Changing a minibinder against peroxynitrite isomerase

The target is peroxynitrite isomerase from Actinomycetota, possibly a single domain of it.

Target sequence: MPVSLHEACQPLALLLGEWHGSGRGQYPGLTEFEYREQVTFSHVGKPFLTYSQKTQNVFDSQPLHSEQGFLRIIDDKKLEMVVAQPTGIVEVHDGFYASNPESCLINLHATQVSGTATAKPVEQVQRLLRIADNVLTYNVSMAAGGEPIQQHLEASLERVPSS

Starting binder: NKKGLTKEEKKKEKLKESFSKFIYNLLQMVKRYAKDKEELKKYAKGYIKKQGVEEFFDEEELEILQKAFDETVEEFAKEQ

The two are predicted to dock like this:
């Protein structure tokens, strides 16, 4: 039995579903790279959305990265998000959103980035996501390894039609 | 005096606070390329334009963004 989307989440209903596309990354000390990506936003009828993401090498389709989290809708325009990564990193974000009938924007900045004892440290993460014309685009900026915060990832994903 | 602000005024205050944090973090990202306050403003505005941020807000919200931008740039420049 399908659960109705929580009223608080209605302004962000455009996020719901599967998104497939590709992205590219850069960072000091890395060769620029490209990846395929799948992102899913879903819900269970509570005032939050579930988030999952995975990527693969564009050349051989081997898994590269994944993450999971929860996007919490707090008040009009205000968001929180938690993200967990297999690299041992956990991000806690504050942010805001804008919503319109066919578009939305989400901006998040980490108030905490923590890691397990063996994780490579990450000092800061910021995430900007936009949906327009059934395309989800994002930018991720990162500070890590003594480098100042700078653009790290960008991607463009199209909504996967549901049947 | 909690009754001094309407629900709508509280929403605008929260939005301005969010914009200020966004601008501050953006300035942190672009400061490595900027030689002075004018370049800080130029690069930050360029990012906002390139990412299409303004397309998602109405005229009133854009006025709030502009105010947050101006104030945050001044505060940021003093810290440097």

Every structure and binding outcome here is a computed prediction, not a measurement.

The first step is K11R, in the binder's first helix, where K11 only grazes target D76. The K11R form is predicted to perform on a par with the starting design, which remains the baseline. Arginine rests against D76 and forms a salt bridge, but such a pair may gain little over contact with water.

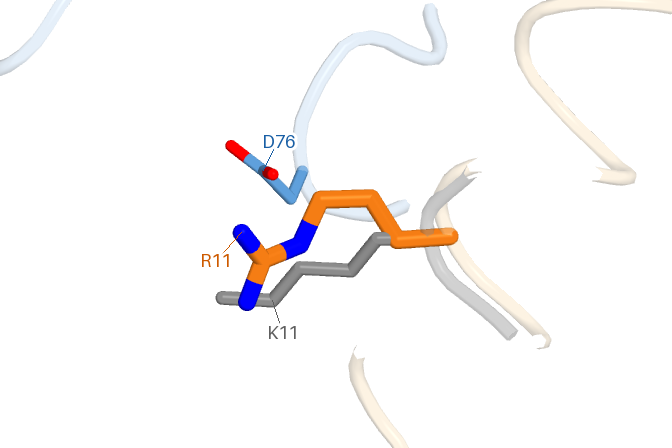
K11R beside target D76, with the old side chain gray, the new one orange and target residues blue. Throughout, dashed lines are the polar contacts of just the one model drawn; the text counts only contacts that most of the models share.

Next comes Q28I/R32W, further along that helix. Binder Q28 brushes target I149, while R32 lies against target P148 and hydrogen-bonds to Q150. The predicted interface is far worse than the baseline's. Isoleucine meets I149 and tryptophan keeps the P148 contact, but the bond to Q150 disappears. Losing that polar link may matter, though the two changes cannot be separated.

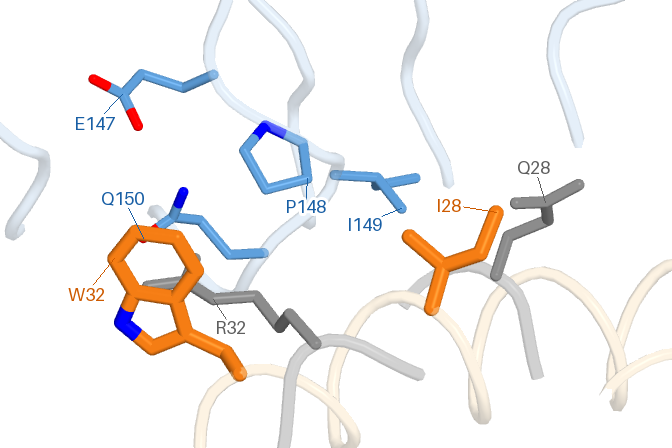
Q28I/R32W near target P148, I149 and Q150.

S18G removes a small side chain in the first helix that sits against target F96. It makes predicted binding stronger and becomes the baseline. Glycine hardly touches F96, but binder L15 now reaches that ring, F57 meets target L105, and Q51 gains a backbone hydrogen bond with target R130. Removing the side chain probably lets the binder settle closer.

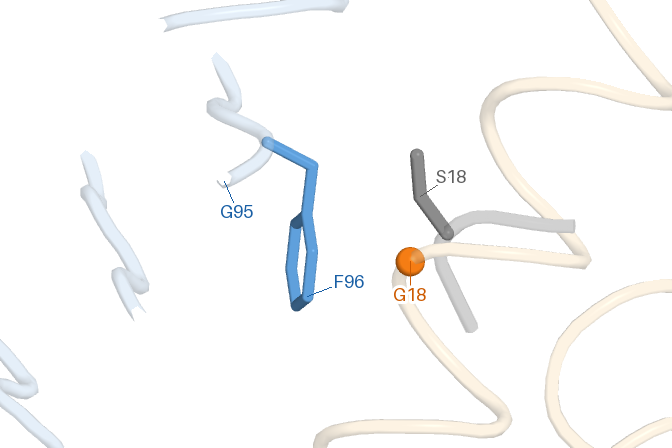
S18G beside target G95 and F96.

F56E changes a binder loop residue that lies against target S103, C104, L105 and R130 and makes a backbone hydrogen bond with N100. This form is predicted to perform far worse than the baseline. Glutamate adds hydrogen bonds to N100 and S103 and a salt bridge to R130, but loses C104, and binder Q51 loses its bonds to R130. The new polar contacts apparently cannot replace a broad aromatic face.

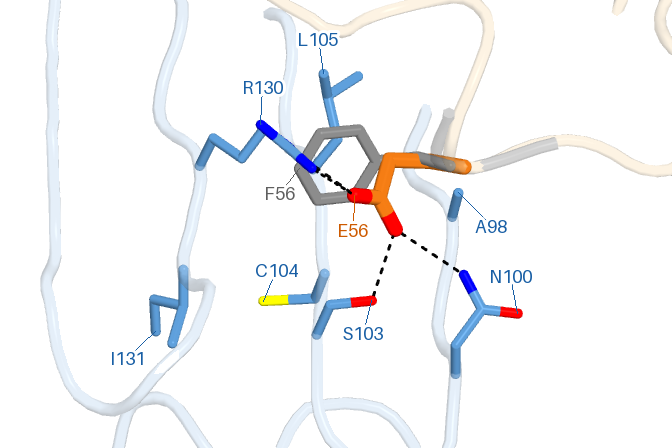
F56E among target N100, S103, C104, L105 and R130.

K11R/K14N changes two lysines in the first helix. In this baseline, K11 touches target D76 and K77, with a salt bridge to D76, and K14 pairs with target D75. The predicted interface improves, and both changes are carried forward. Binder N14 hydrogen-bonds to D75 and the D76 backbone and touches K78, while K21 gains a salt bridge to target D94. R11 touches D76 and K77 without a salt bridge, close to K77's like charge. Since K11R made no difference earlier, asparagine's fit is the likelier cause, but it is not tested alone.

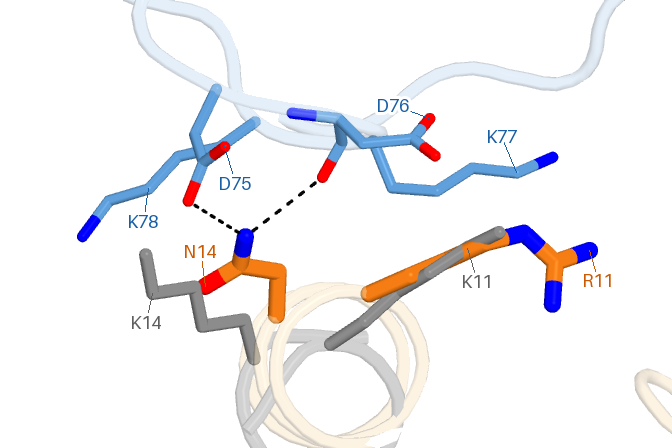
K11R/K14N beside target D75, D76, K77 and K78.

F22N replaces a ring in the first helix that contacts target F96, N107 and Q126. It makes predicted binding much weaker. Asparagine still touches F96 and hydrogen-bonds to N107, but no longer reaches Q126, and binder M29, Q51 and F57 each lose a contact. The large ring probably helps seat its neighbors as well.

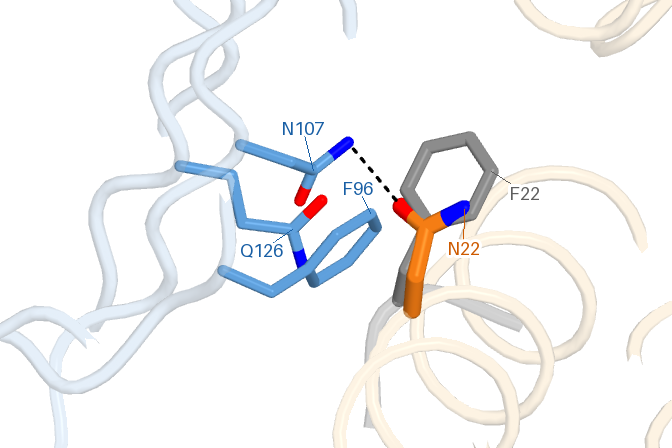
F22N beside target F96, N107 and Q126.

V53K changes a binder loop valine resting on target L105. The V53K form is expected to perform worse than the baseline. Lysine keeps L105 and hydrogen-bonds to target N107, but contacts shift elsewhere, with binder Q51 losing a bond to target R130. A long, charged side chain may fit poorly beside leucine.

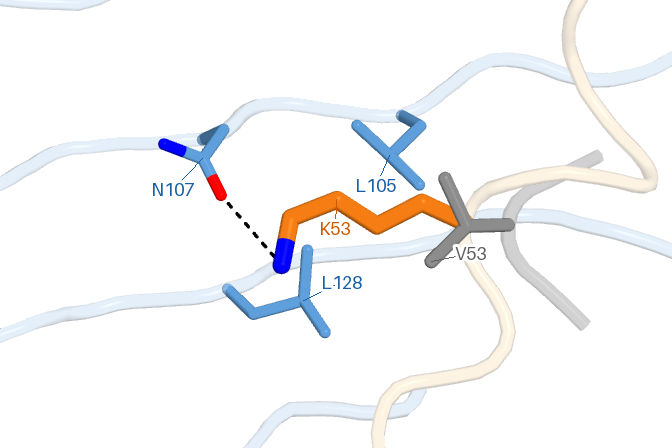
V53K near target L105, N107 and L128.

G18M/M29K changes two sites in the first helix. G18 barely reaches target F96, and M29 lies against target I149 and Q150. The predicted interface is worse than the baseline's. Binder M18 touches target K77, K78 and F96, and K29 trades Q150 for a hydrogen bond to Q126. Binder R11 loses its contacts and N14 its bond to target D75, suggesting that bulk at 18 pushes the helix away, though K29 may contribute.

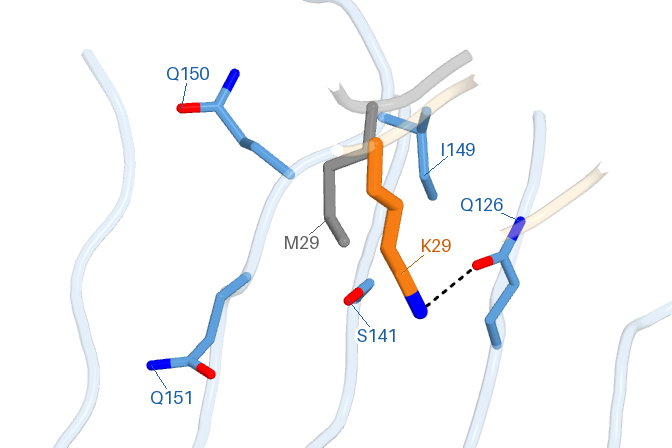
M29K near target Q126, I149 and Q150.

F56Y adds a hydroxyl to the binder ring lying across target S103, C104, L105 and R130. It makes predicted binding no different, so the baseline keeps phenylalanine. Tyrosine preserves all these contacts and the backbone bond with target N100, suggesting that the ring is what matters.

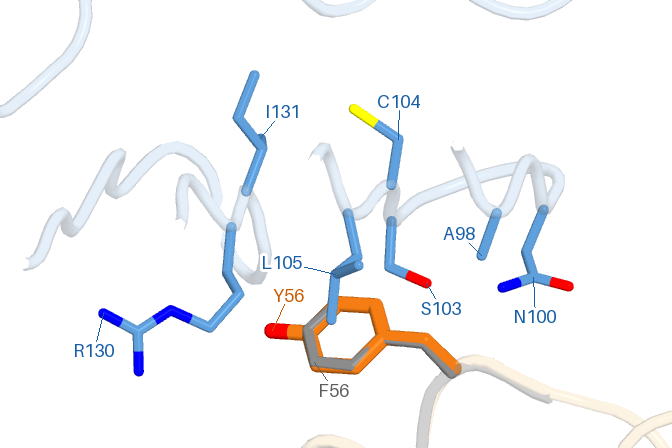
F56Y among target N100, S103, C104, L105 and R130.

N14K/Q51F changes the first and second helices. N14 hydrogen-bonds to target D75 and D76 and touches K78, while Q51 touches target L128 and hydrogen-bonds to R130. This form is predicted to perform far worse than the baseline. Binder K14 makes only a salt bridge to D75, and F51 touches L128 and target N139 without bonding to R130. Giving up hydrogen bonds at both sites plausibly explains the drop.

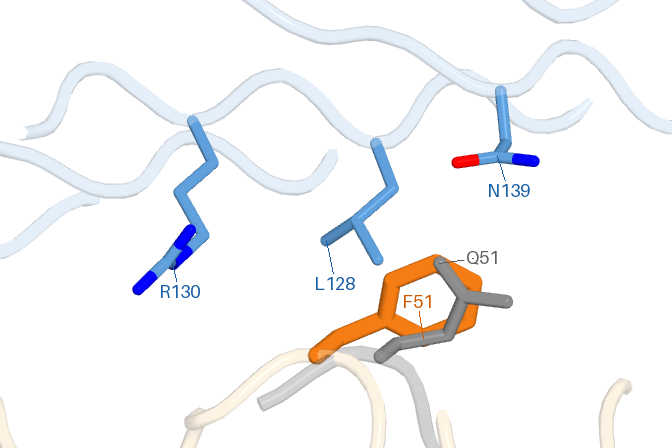
Q51F near target L128, R130 and N139.

L15S/G18M changes neighboring turns of the first helix, where L15 rests on target K77 and F96, and G18 skims F96. The predicted interface is worse than the baseline's. Serine loses F96 and scarcely reaches K77, while methionine spreads across target K78, D94, G95 and F96. Filling position 18 seems not to make up for removing leucine, and may itself be a cost.

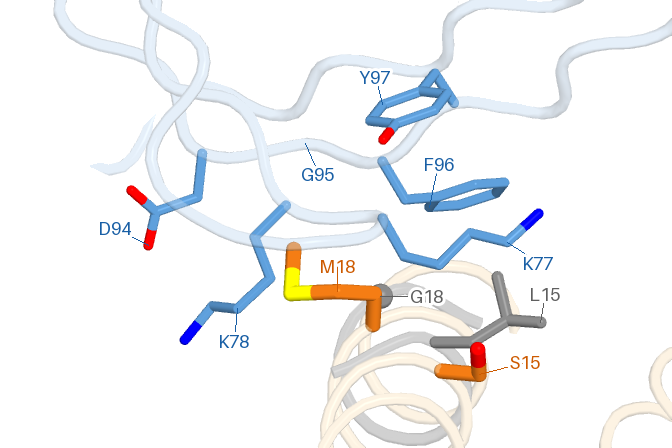
L15S/G18M near target K77, K78, D94, G95 and F96.

L15F/K21V replaces the binder leucine touching target K77 and F96, and the lysine that pairs with target D94 and touches H109. It makes predicted binding weaker. Phenylalanine keeps only F96, valine keeps only H109, and binder N14 loses its bond to target D75. Either an awkward ring or the missing salt bridge could be responsible.

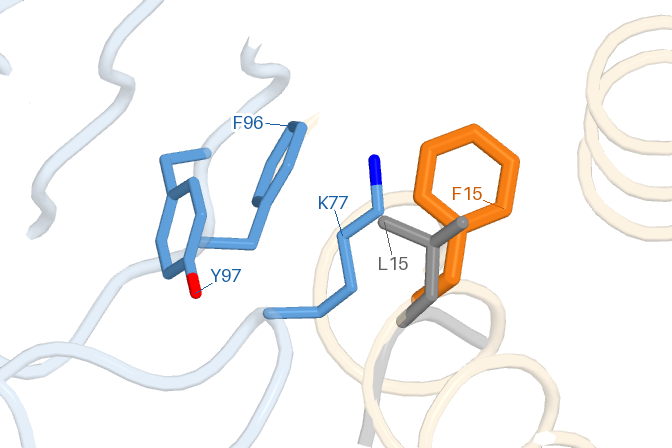
L15F beside target K77, F96 and Y97.

R11K/F56L changes binder R11, which touches target D76 and K77, and F56, which spans target S103, C104, L105 and R130. This form is predicted to perform far worse than the baseline. Lysine keeps only D76. Leucine keeps S103 and L105 but loses C104, R130 and the backbone bond with target N100. Given the earlier results at 11 and 56, the lost ring is the main suspect, so hydrophobicity alone may not suffice.

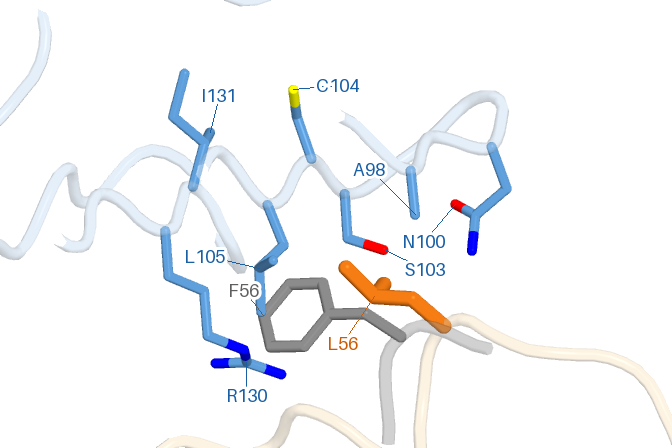
F56L among target N100, S103, C104, L105 and R130.

Q28E puts a charge on a binder residue that only brushes target I149. The predicted interface is about equal to the baseline's, and the change is not kept. Glutamate makes the same faint contact, so this position probably lies at the margin.

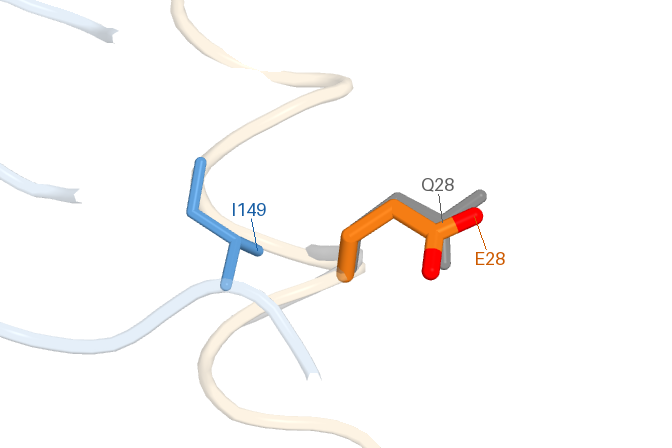
Q28E beside target I149.

R11Y/M29Q replaces binder R11, against target D76 and K77, and M29, against target I149 and Q150. It makes predicted binding weaker. Tyrosine keeps both contacts without the like charge. Glutamine hydrogen-bonds to target Q126 and S141 and keeps I149, but loses Q150. Binder L15 also leaves target F96. A polar residue may suit position 29 less well, but neither polar replacement there is tested alone.

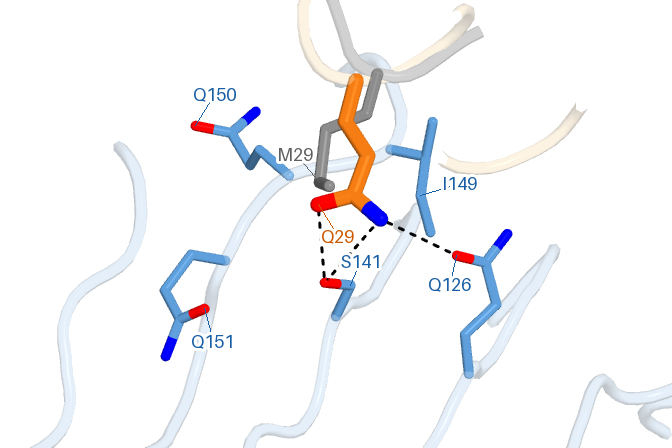
M29Q near target Q126, S141, I149 and Q150.

N14I/G18A changes binder N14, which bonds to target D75 and D76 and touches K78, and G18, which skims target F96. This form is expected to perform worse than the baseline. Isoleucine keeps only K78, since its side chain cannot hydrogen-bond. Alanine meets F96, but binder L15 loses both K77 and F96. Even a methyl group may crowd the helix, although the lost hydrogen bonds could equally explain the result.

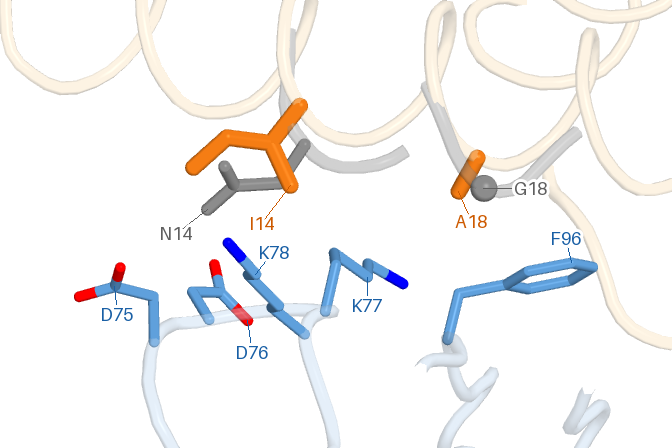
N14I/G18A near target D75, D76, K77, K78 and F96.

E61I changes a glutamate in the binder's third helix that forms a salt bridge with target K77. The predicted interface is worse than the baseline's. Isoleucine finds no stable partner, and binder N14, L15 and F19 each lose a contact. The salt bridge may help hold the neighboring first helix in position.

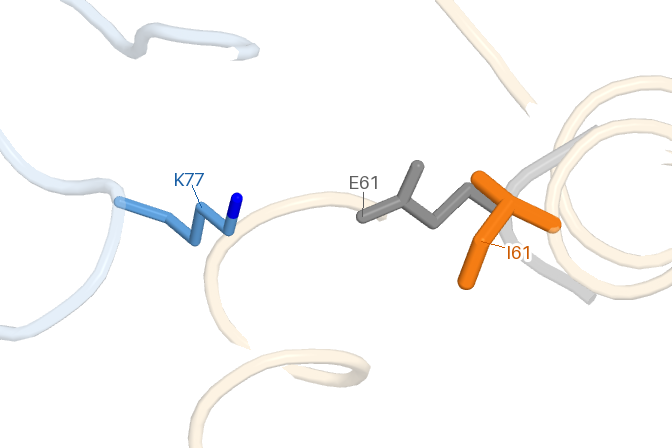
E61I near target K77.

The best design overall carries K11R/K14N/S18G. It is predicted to bind far better than the starting design, with a confidently modelled interface.

Final binder: NKKGLTKEEKRKENLKEGFSKFIYNLLQMVKRYAKDKEELKKYAKGYIKKQGVEEFFDEEELEILQKAFDETVEEFAKEQ

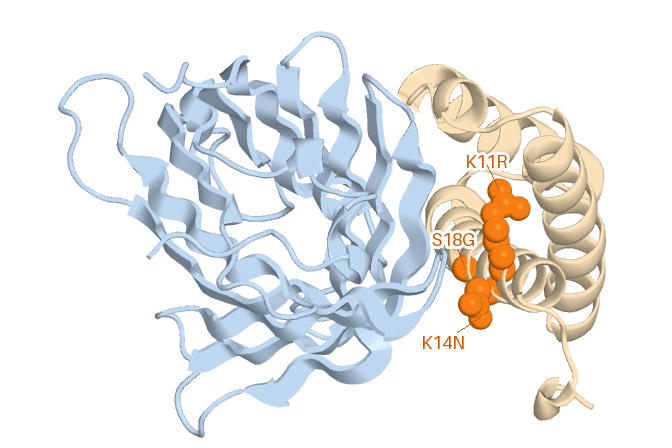
The final complex, with the target pale blue, the binder pale orange and side chains that differ from the start as orange spheres.

The predictions favor a close, largely nonpolar fit over target F96 and L105, made by binder L15, F19, F22, V53 and F57. They favor glycine at binder position 18, apparently to leave room over F96, and an aromatic ring, phenylalanine or tyrosine, at 56 against target S103, C104, L105 and R130.

Around that core, they favor binder E61 opposite target K77. With less certainty, because the evidence comes from paired changes, they favor binder N14 for hydrogen bonds to target D75 and D76, K21 opposite D94, Q51 beside R130, and M29 and R32 along the target loop around I149. Binder positions 11 and 28 appear to tolerate conservative changes.

The predictions argue against bulk at binder position 18, losing the rings at 22 or 56, lysine at 53, and nonpolar replacements for residues that make the polar links. On this target, a new hydrogen bond or salt bridge is seldom predicted to pay when it disturbs the packing around it.